The starting design is an 87-residue helical minibinder directed at a phosphoethanolamine N-methyltransferase from Agaricomycetes. Every structure and every effect on binding described here is predicted by computation rather than measured.

Target sequence: MATEAPPDLASTLSPEELKAIIARGYDTIAPQYLAWSGPRPTTTRAAYVAQLLDLLDPGASILELGCGAGVPTTQTIAAHPKKFHVTGVDISAAQVALAREHIGRGRVAFEHADMAKLHYEEGSFEAVLAFYSIFHLPREEQPAMIGKVVKWLKPGGYLLLNMNTKDEVVHREDWMGAPMFSFGIGVEGNRRAFEEYGKGLKILVDEVAVEKVGRFEETFHWFFAQKE

Starting design: MREEVERFFEEVERLGGVAGWQLFQRRAEELRRQIDAAETEEELRAVLAEIEAMLDYLEERNGNPDKYYLLSVLAVEAKRKIEALRQ

This is the structural model for those sequences.
Amino acid sequence: MATEAPPDLASTLSPEELKAIIARGYDTIAPQYLAWSGPRPTTTRAAYVAQLLDLLDPGASILELGCGAGVPTTQTIAAHPKKFHVTGVDISAAQVALAREHIGRGRVAFEHADMAKLHYEEGSFEAVLAFYSIFHLPREEQPAMIGKVVKWLKPGGYLLLNMNTKDEVVHREDWMGAPMFSFGIGVEGNRRAFEEYGKGLKILVDEVAVEKVGRFEETFHWFFAQKE
Amino acid sequence: MREEVERFFEEVERLGGVAGWQLFQRRAEELRRQIDAAETEEELRAVLAEIEAMLDYLEERNGNPDKYYLLSVLAVEAKRKIEALRQ
Repeated sequence: MATEAPPDLASTLSPEELKAIIARGYDTIAPQYLAWSGPRPTTTRAAYVAQLLDLLDPGASILELGCGAGVPTTQTIAAHPKKFHVTGVDISAAQVALAREHIGRGRVAFEHADMAKLHYEEGSFEAVLAFYSIFHLPREEQPAMIGKVVKWLKPGGYLLLNMNTKDEVVHREDWMGAPMFSFGIGVEGNRRAFEEYGKGLKILVDEVAVEKVGRFEETFHWFFAQKE
Repeated sequence: MREEVERFFEEVERLGGVAGWQLFQRRAEELRRQIDAAETEEELRAVLAEIEAMLDYLEERNGNPDKYYLLSVLAVEAKRKIEALRQ
């Protein structure tokens, strides 16, 4: 259960302050987070990733926003017979260090950066992925991030990501030992963000999906889209 | 079983922060090792009973969802192994 922050704590912090807290949180909990997330059975993500990788040509360039320690998604892509080229980005230096440790060199490169401040040439990637990461951006940055991704995609390239379903700010004072923020603009907010900032995308999937693991349940909003 | 689980979570809560989380994770790792090492349904049911008591504890107290998630994964693993032993 997440402990919801008083409304004015998040509103009293600048975007840079929020991102610093989030980055330090992930730095602090990097080993705990890897141990917690590694066995995570995310069948929805695995199914969409499999579909995407089947659609991509061998040697395709893939950008992963919020790659964490590279498990399991970056590992899956790096091991794929199509020999994809992957750029993984994470705001946590500790996550990037773990990703480099887990994933060998070659066609994979990792960058410690704030995804909202990235600059790539237009049409640089055949696919952009963002799993469980967009909701760490302040609410107003989430639509703008979609716009950036559309620019970075080649014509015919794919976007695959998930977002929160609720319009809320979540502050966890003790998430595996560290404070953490996540944000949601709601299902309708997500759709509006794609309408306004995702021009040129053909939406293939717009799905609110429930993932169950025994008694545990979580819900996310998934988008799979192709740049025309 | 309930009393042992209660004492365990009281210690996790007393430590708090990273230390409390690490204590919890060490126990979860031990439970995973017990599942992996188990050779009989009886052994697995004993481990599963402890996991379910821990899940019950967290539910009753609206407890930490990340701990709840990890224990739910372990319960599924134990149940899957029980099914595998029947074949």

The binder's helix 4 makes the broadest contact, with Asp66, Tyr68, Tyr69, Val73 and Val76 spread over a surface that includes target Trp36, Pro39, Val213 and Phe216. On helix 3, Leu55 lies against target Arg215, while Asp56 and Glu59 form salt bridges to it. From helix 2, Val18, Trp21 and Gln25 reach target Gln32, Trp36, Met176 and Gly177. Each round mutates the parent sequence, meaning the best design so far.

## Round 1: positions 69 and 76

Mutating tyrosine 69 to aspartate and valine 76 to serine is computed to be strongly unfavorable. In the parent, Tyr69 rests against target Trp36, Arg40, Val213 and Phe216, and Val76 against Val213. The variant cannot be placed reliably, probably because small polar groups suit this largely hydrophobic surface poorly, although the mutations' effects cannot be separated.

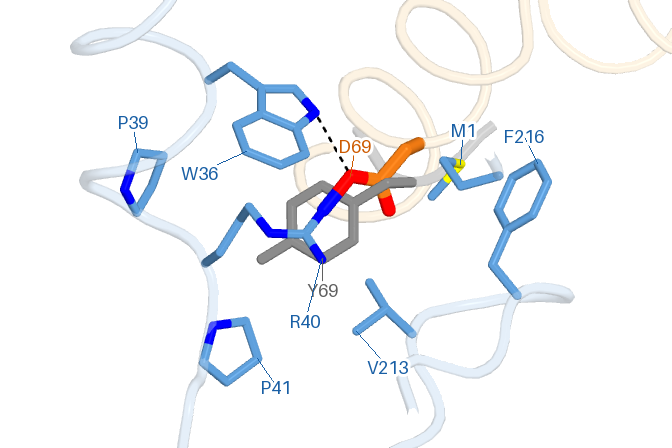
Tyrosine 69 to aspartate near target Trp36, Arg40 and Phe216, with the old side chain gray, the new one orange and target residues blue. Dashes in these pictures mark polar contacts in a single prediction; the text goes by what most predictions agree on, which may be fewer bonds.

## Round 2: position 76

Changing valine 76 to glycine is expected to reduce affinity sharply, and no dependable binding mode emerges. Glycine has no side chain to cover target Val213 and tends to destabilize helices, either of which could explain the loss.

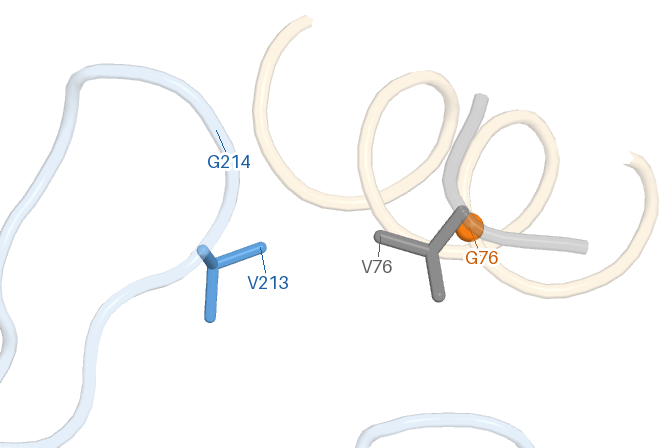
Valine 76 to glycine beside target Val213 and Gly214.

## Round 3: position 25

Mutating glutamine 25 to arginine is computed to be highly unfavorable. Gln25 lies against target Gln32 and hydrogen bonds to its backbone. The variant's placement is uncertain, but a longer, positively charged side chain may fit this edge poorly.

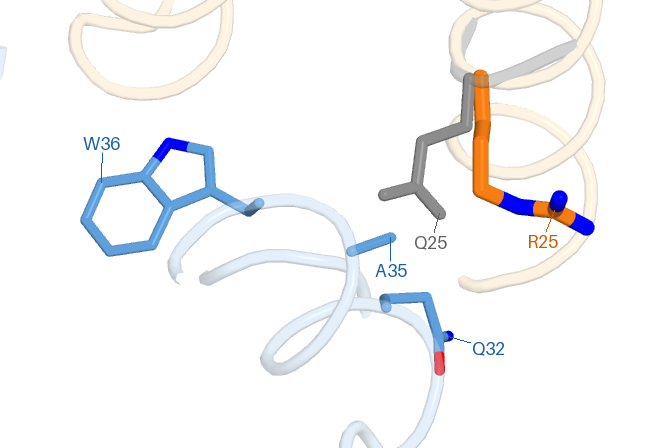
Glutamine 25 to arginine, overlaid on the parent's pose, near target Gln32, Ala35 and Trp36.

## Round 4: positions 55 and 59

Together, leucine 55 to arginine and glutamate 59 to aspartate are expected to reduce affinity greatly, with no trustworthy complex predicted. Both parent residues engage target Arg215. Arg55 could repel it, and the shorter Asp59 might fail to keep the salt bridge, but neither is tested alone.

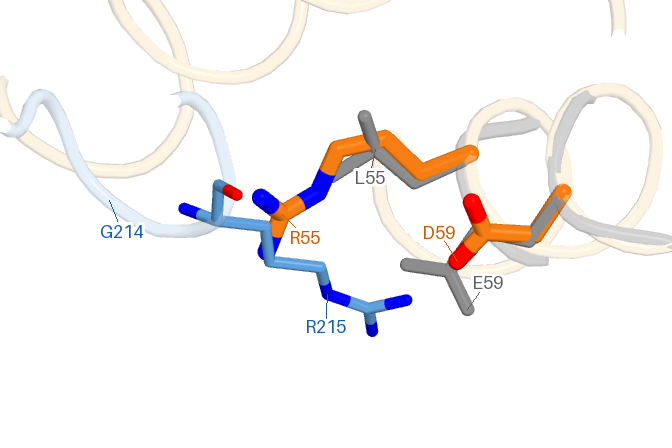
Leucine 55 to arginine and glutamate 59 to aspartate, overlaid on the parent's pose, near target Arg215.

## Round 5: positions 66 and 72

The combination of aspartate 66 to asparagine and serine 72 to proline is computed to be very unfavorable, leaving the binder's position unresolved. Asp66 forms a salt bridge with target Arg172 and hydrogen bonds with Trp36 and Trp175, while Ser72 only grazes Val213, Arg215 and Phe216. The lost charge may matter, as may a proline distorting the main interface helix.

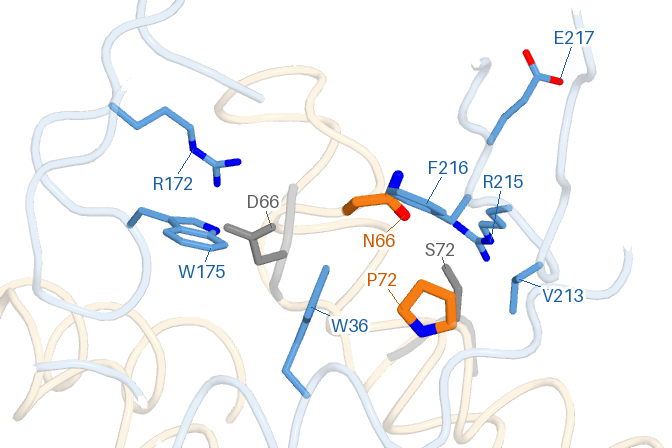
Aspartate 66 to asparagine and serine 72 to proline, overlaid on the parent's pose, with target Arg172, Trp175 and Phe216.

## Round 6: position 55

Changing leucine 55 to glutamate is expected to enhance affinity. Glu55 still lies along target Arg215 and adds a salt bridge, so it appears to supply both reach and complementary charge. Elsewhere, binder Ser72 now packs against target Phe216 and hydrogen bonds to its backbone, while Gln25 loses its packing with Gln32. The variant becomes the parent sequence.

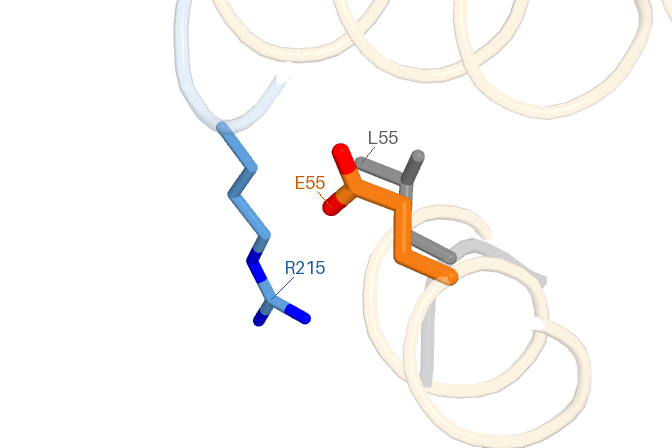
Leucine 55 to glutamate beside target Arg215.

## Round 7: position 52

Mutating glutamate 52 to phenylalanine is computed to be unfavorable. Glu52 only brushes target Arg215, whereas Phe52 packs against it, and binder Gln25 regains its packing with target Gln32. The extra contact may not compensate for removing a negative charge near the arginine.

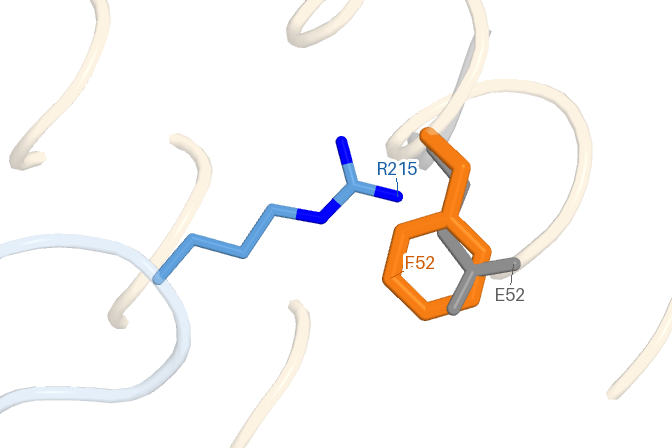
Glutamate 52 to phenylalanine beside target Arg215.

## Round 8: positions 53 and 69

Alanine 53 to glutamate, paired with tyrosine 69 to methionine, is computed to be favorable. Met69 keeps tyrosine's contacts with target Trp36, Arg40 and Phe216 and exchanges Val213 for Pro41, while binder Val73 settles against target Pro39. Flexible, nonpolar methionine may fit this patch better. Position 53 makes no lasting target contact before or after, but its contribution cannot be excluded. Both mutations are carried forward.

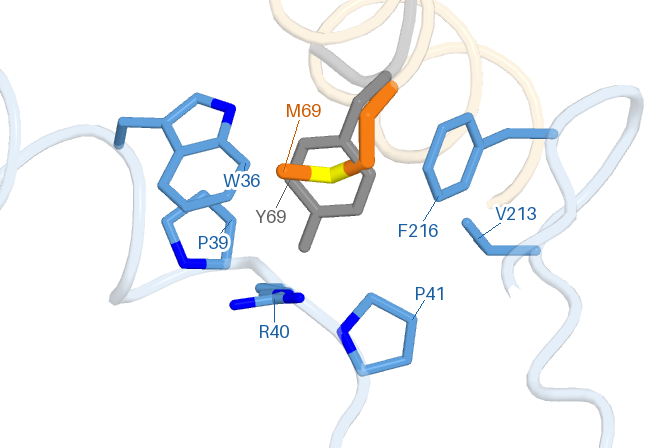
Tyrosine 69 to methionine among target Trp36, Arg40, Pro41 and Phe216.

## Round 9: position 54

Changing methionine 54 to phenylalanine is computed to be essentially neutral. Neither side chain engages the target consistently. Binder Gln25 loses its hydrogen bond to target Gln32, apparently at little cost. The parent retains Met54.

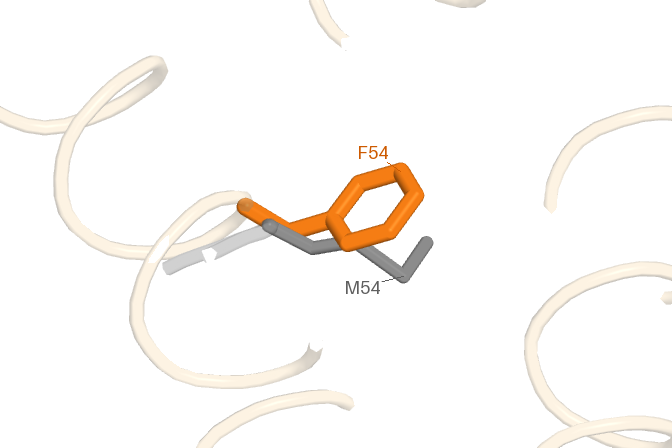
Methionine 54 to phenylalanine, with no target residue near enough to show.

## Round 10: positions 18 and 72

A large reduction in affinity is expected from valine 18 to serine combined with serine 72 to tryptophan. In the parent, Val18 touches target Gly177 and Ser72 sits against Val213 and Phe216. The variant has no reliable docked arrangement. Tryptophan may be too large for serine's space, although the loss of Val18 could also contribute.

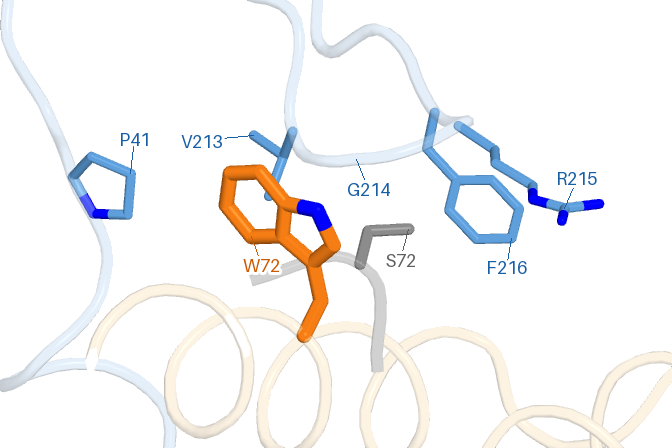
Serine 72 to tryptophan near target Val213, Arg215 and Phe216.

## Round 11: position 52

Mutating glutamate 52 to leucine is expected to reduce affinity. Both side chains make only marginal contact with target Arg215, so direct contacts do not explain the decline. Together with the phenylalanine result, it suggests that negative charge or polarity is useful at this rim.

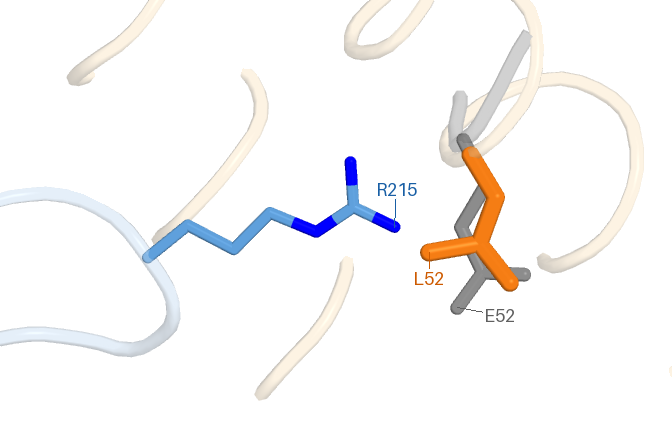
Glutamate 52 to leucine beside target Arg215.

## Round 12: position 63

Changing glycine 63 to leucine is computed to be favorable. This loop position has no persistent target contact in either form, but its neighbors shift. Binder Pro65 and Asp66 gain packing against target Trp175. Asp66 also loses its Arg172 salt bridge and Trp36 packing and approaches the like-charged Asp174, while binder Gln25 loses its hydrogen bond to Gln32. These mixed changes do not readily explain the gain, which may come from a less flexible loop before helix 4. Leu63 joins the parent sequence.

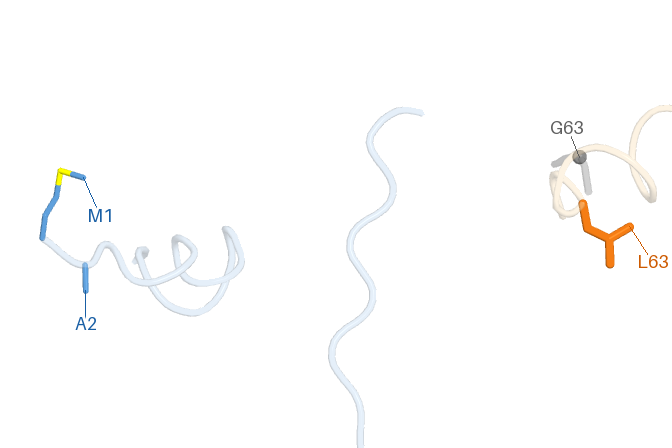
Glycine 63 to leucine near target Met1 and Ala2.

## Round 13: position 55

Shortening glutamate 55 to aspartate is expected to reduce affinity severely, and the complex is no longer well defined. Aspartate keeps the charge but may lack the reach to lie along target Arg215 and pair with it.

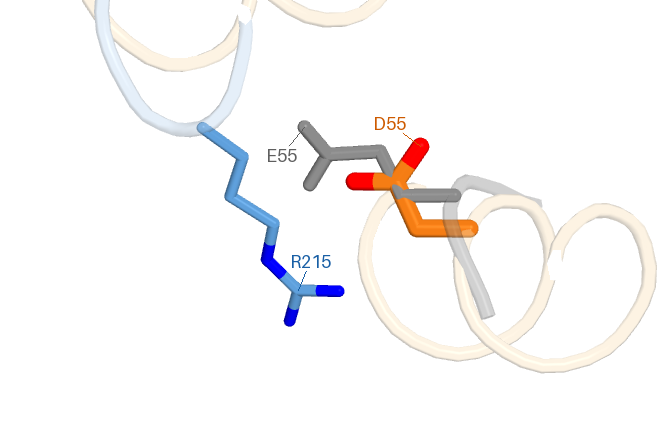
Glutamate 55 to aspartate, overlaid on the parent's pose, beside target Arg215.

## Round 14: positions 68 and 72

Mutating tyrosine 68 to tryptophan and serine 72 to phenylalanine is computed to be strongly unfavorable, yielding no credible binding mode. Tyr68 lies against target Arg215 and Phe216, and Ser72 hydrogen bonds to the Phe216 backbone. Phenylalanine cannot make that side-chain bond, and either larger ring could crowd the interface.

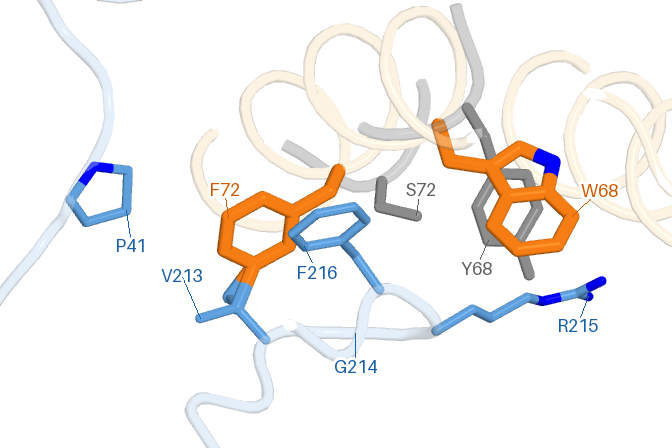
Tyrosine 68 to tryptophan and serine 72 to phenylalanine near target Arg215 and Phe216.

## Round 15: position 55

Changing glutamate 55 to glutamine is expected to reduce affinity substantially. Gln55 still lies against target Arg215 but forms no salt bridge, and binder Asp66 is no longer close to target Asp174. The near-identical shape points to charge as the cause, though perhaps not the whole cause, since the uncharged Leu55 supported the starting complex.

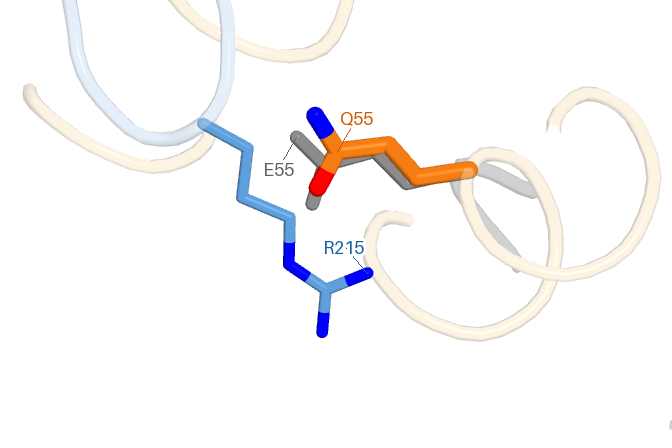
Glutamate 55 to glutamine beside target Arg215.

## Round 16: position 65

Mutating proline 65 to glutamine is computed to leave affinity about unchanged. Pro65 rests on target Arg172 and Trp175, whereas Gln65 only skims Phe216. Binder Asp66 recovers its Arg172 salt bridge, Trp36 packing and Trp175 hydrogen bond and moves clear of Asp174, but loses a hydrogen bond to the Met176 backbone. Gains and losses appear to cancel, and Pro65 stays.

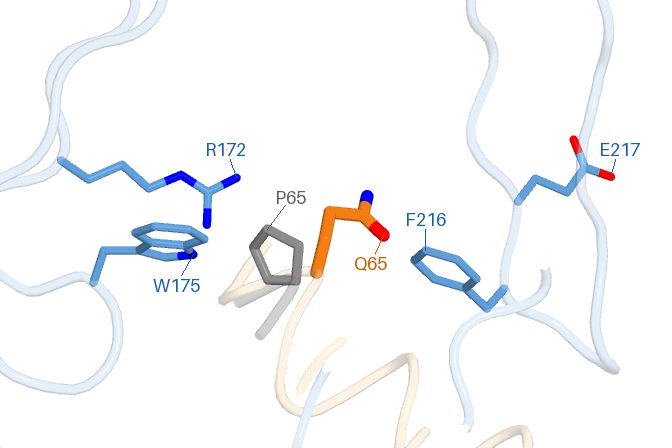
Proline 65 to glutamine near target Arg172, Trp175 and Phe216.

## The resulting design and the target's preferences

The best design comes from round 12 and carries Glu53, Glu55, Leu63 and Met69. Its interface is confidently predicted, and it is computed to be far more favorable than the starting design.

Final sequence: MREEVERFFEEVERLGGVAGWQLFQRRAEELRRQIDAAETEEELRAVLAEIEEMEDYLEERNLNPDKYMLLSVLAVEAKRKIEALRQ

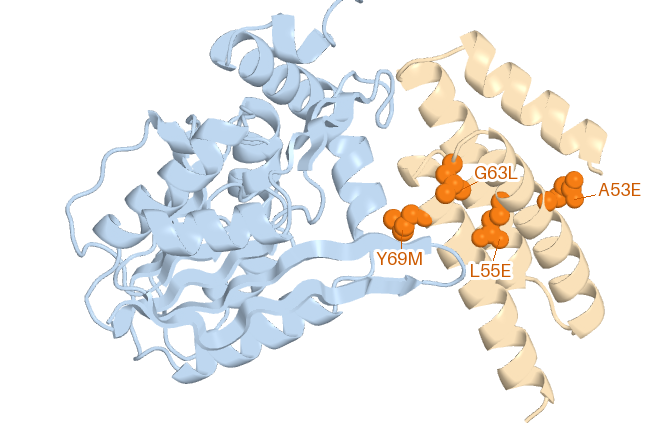
The final complex, with the target pale blue, the binder pale orange and side chains that differ from the start as orange spheres.

The predictions favor an acidic helix 3 around target Arg215, with binder Glu55, Asp56 and Glu59 forming salt bridges and Glu52 nearby. Position 55 does best with both the length and the charge of glutamate.

On helix 4, they favor nonpolar coverage of target Trp36, Pro39, Val213 and Phe216 by binder Met69, Leu70, Val73 and Val76, with Tyr68 against Arg215 and Phe216. Position 72 appears to need a small residue that can hydrogen bond to the Phe216 backbone. Binder Trp21 and Asp66 hold the region around target Met176, although the Asp66 salt bridge to Arg172 seems dispensable. Away from direct contact, leucine is preferred over glycine at loop position 63.

The single mutations argue against aspartate or glutamine at 55, hydrophobic residues at 52, glycine at 76 and arginine at 25. Arginine at 55, aspartate at 69, and proline or large aromatics at 72 also look best avoided, although that evidence comes only from paired mutations.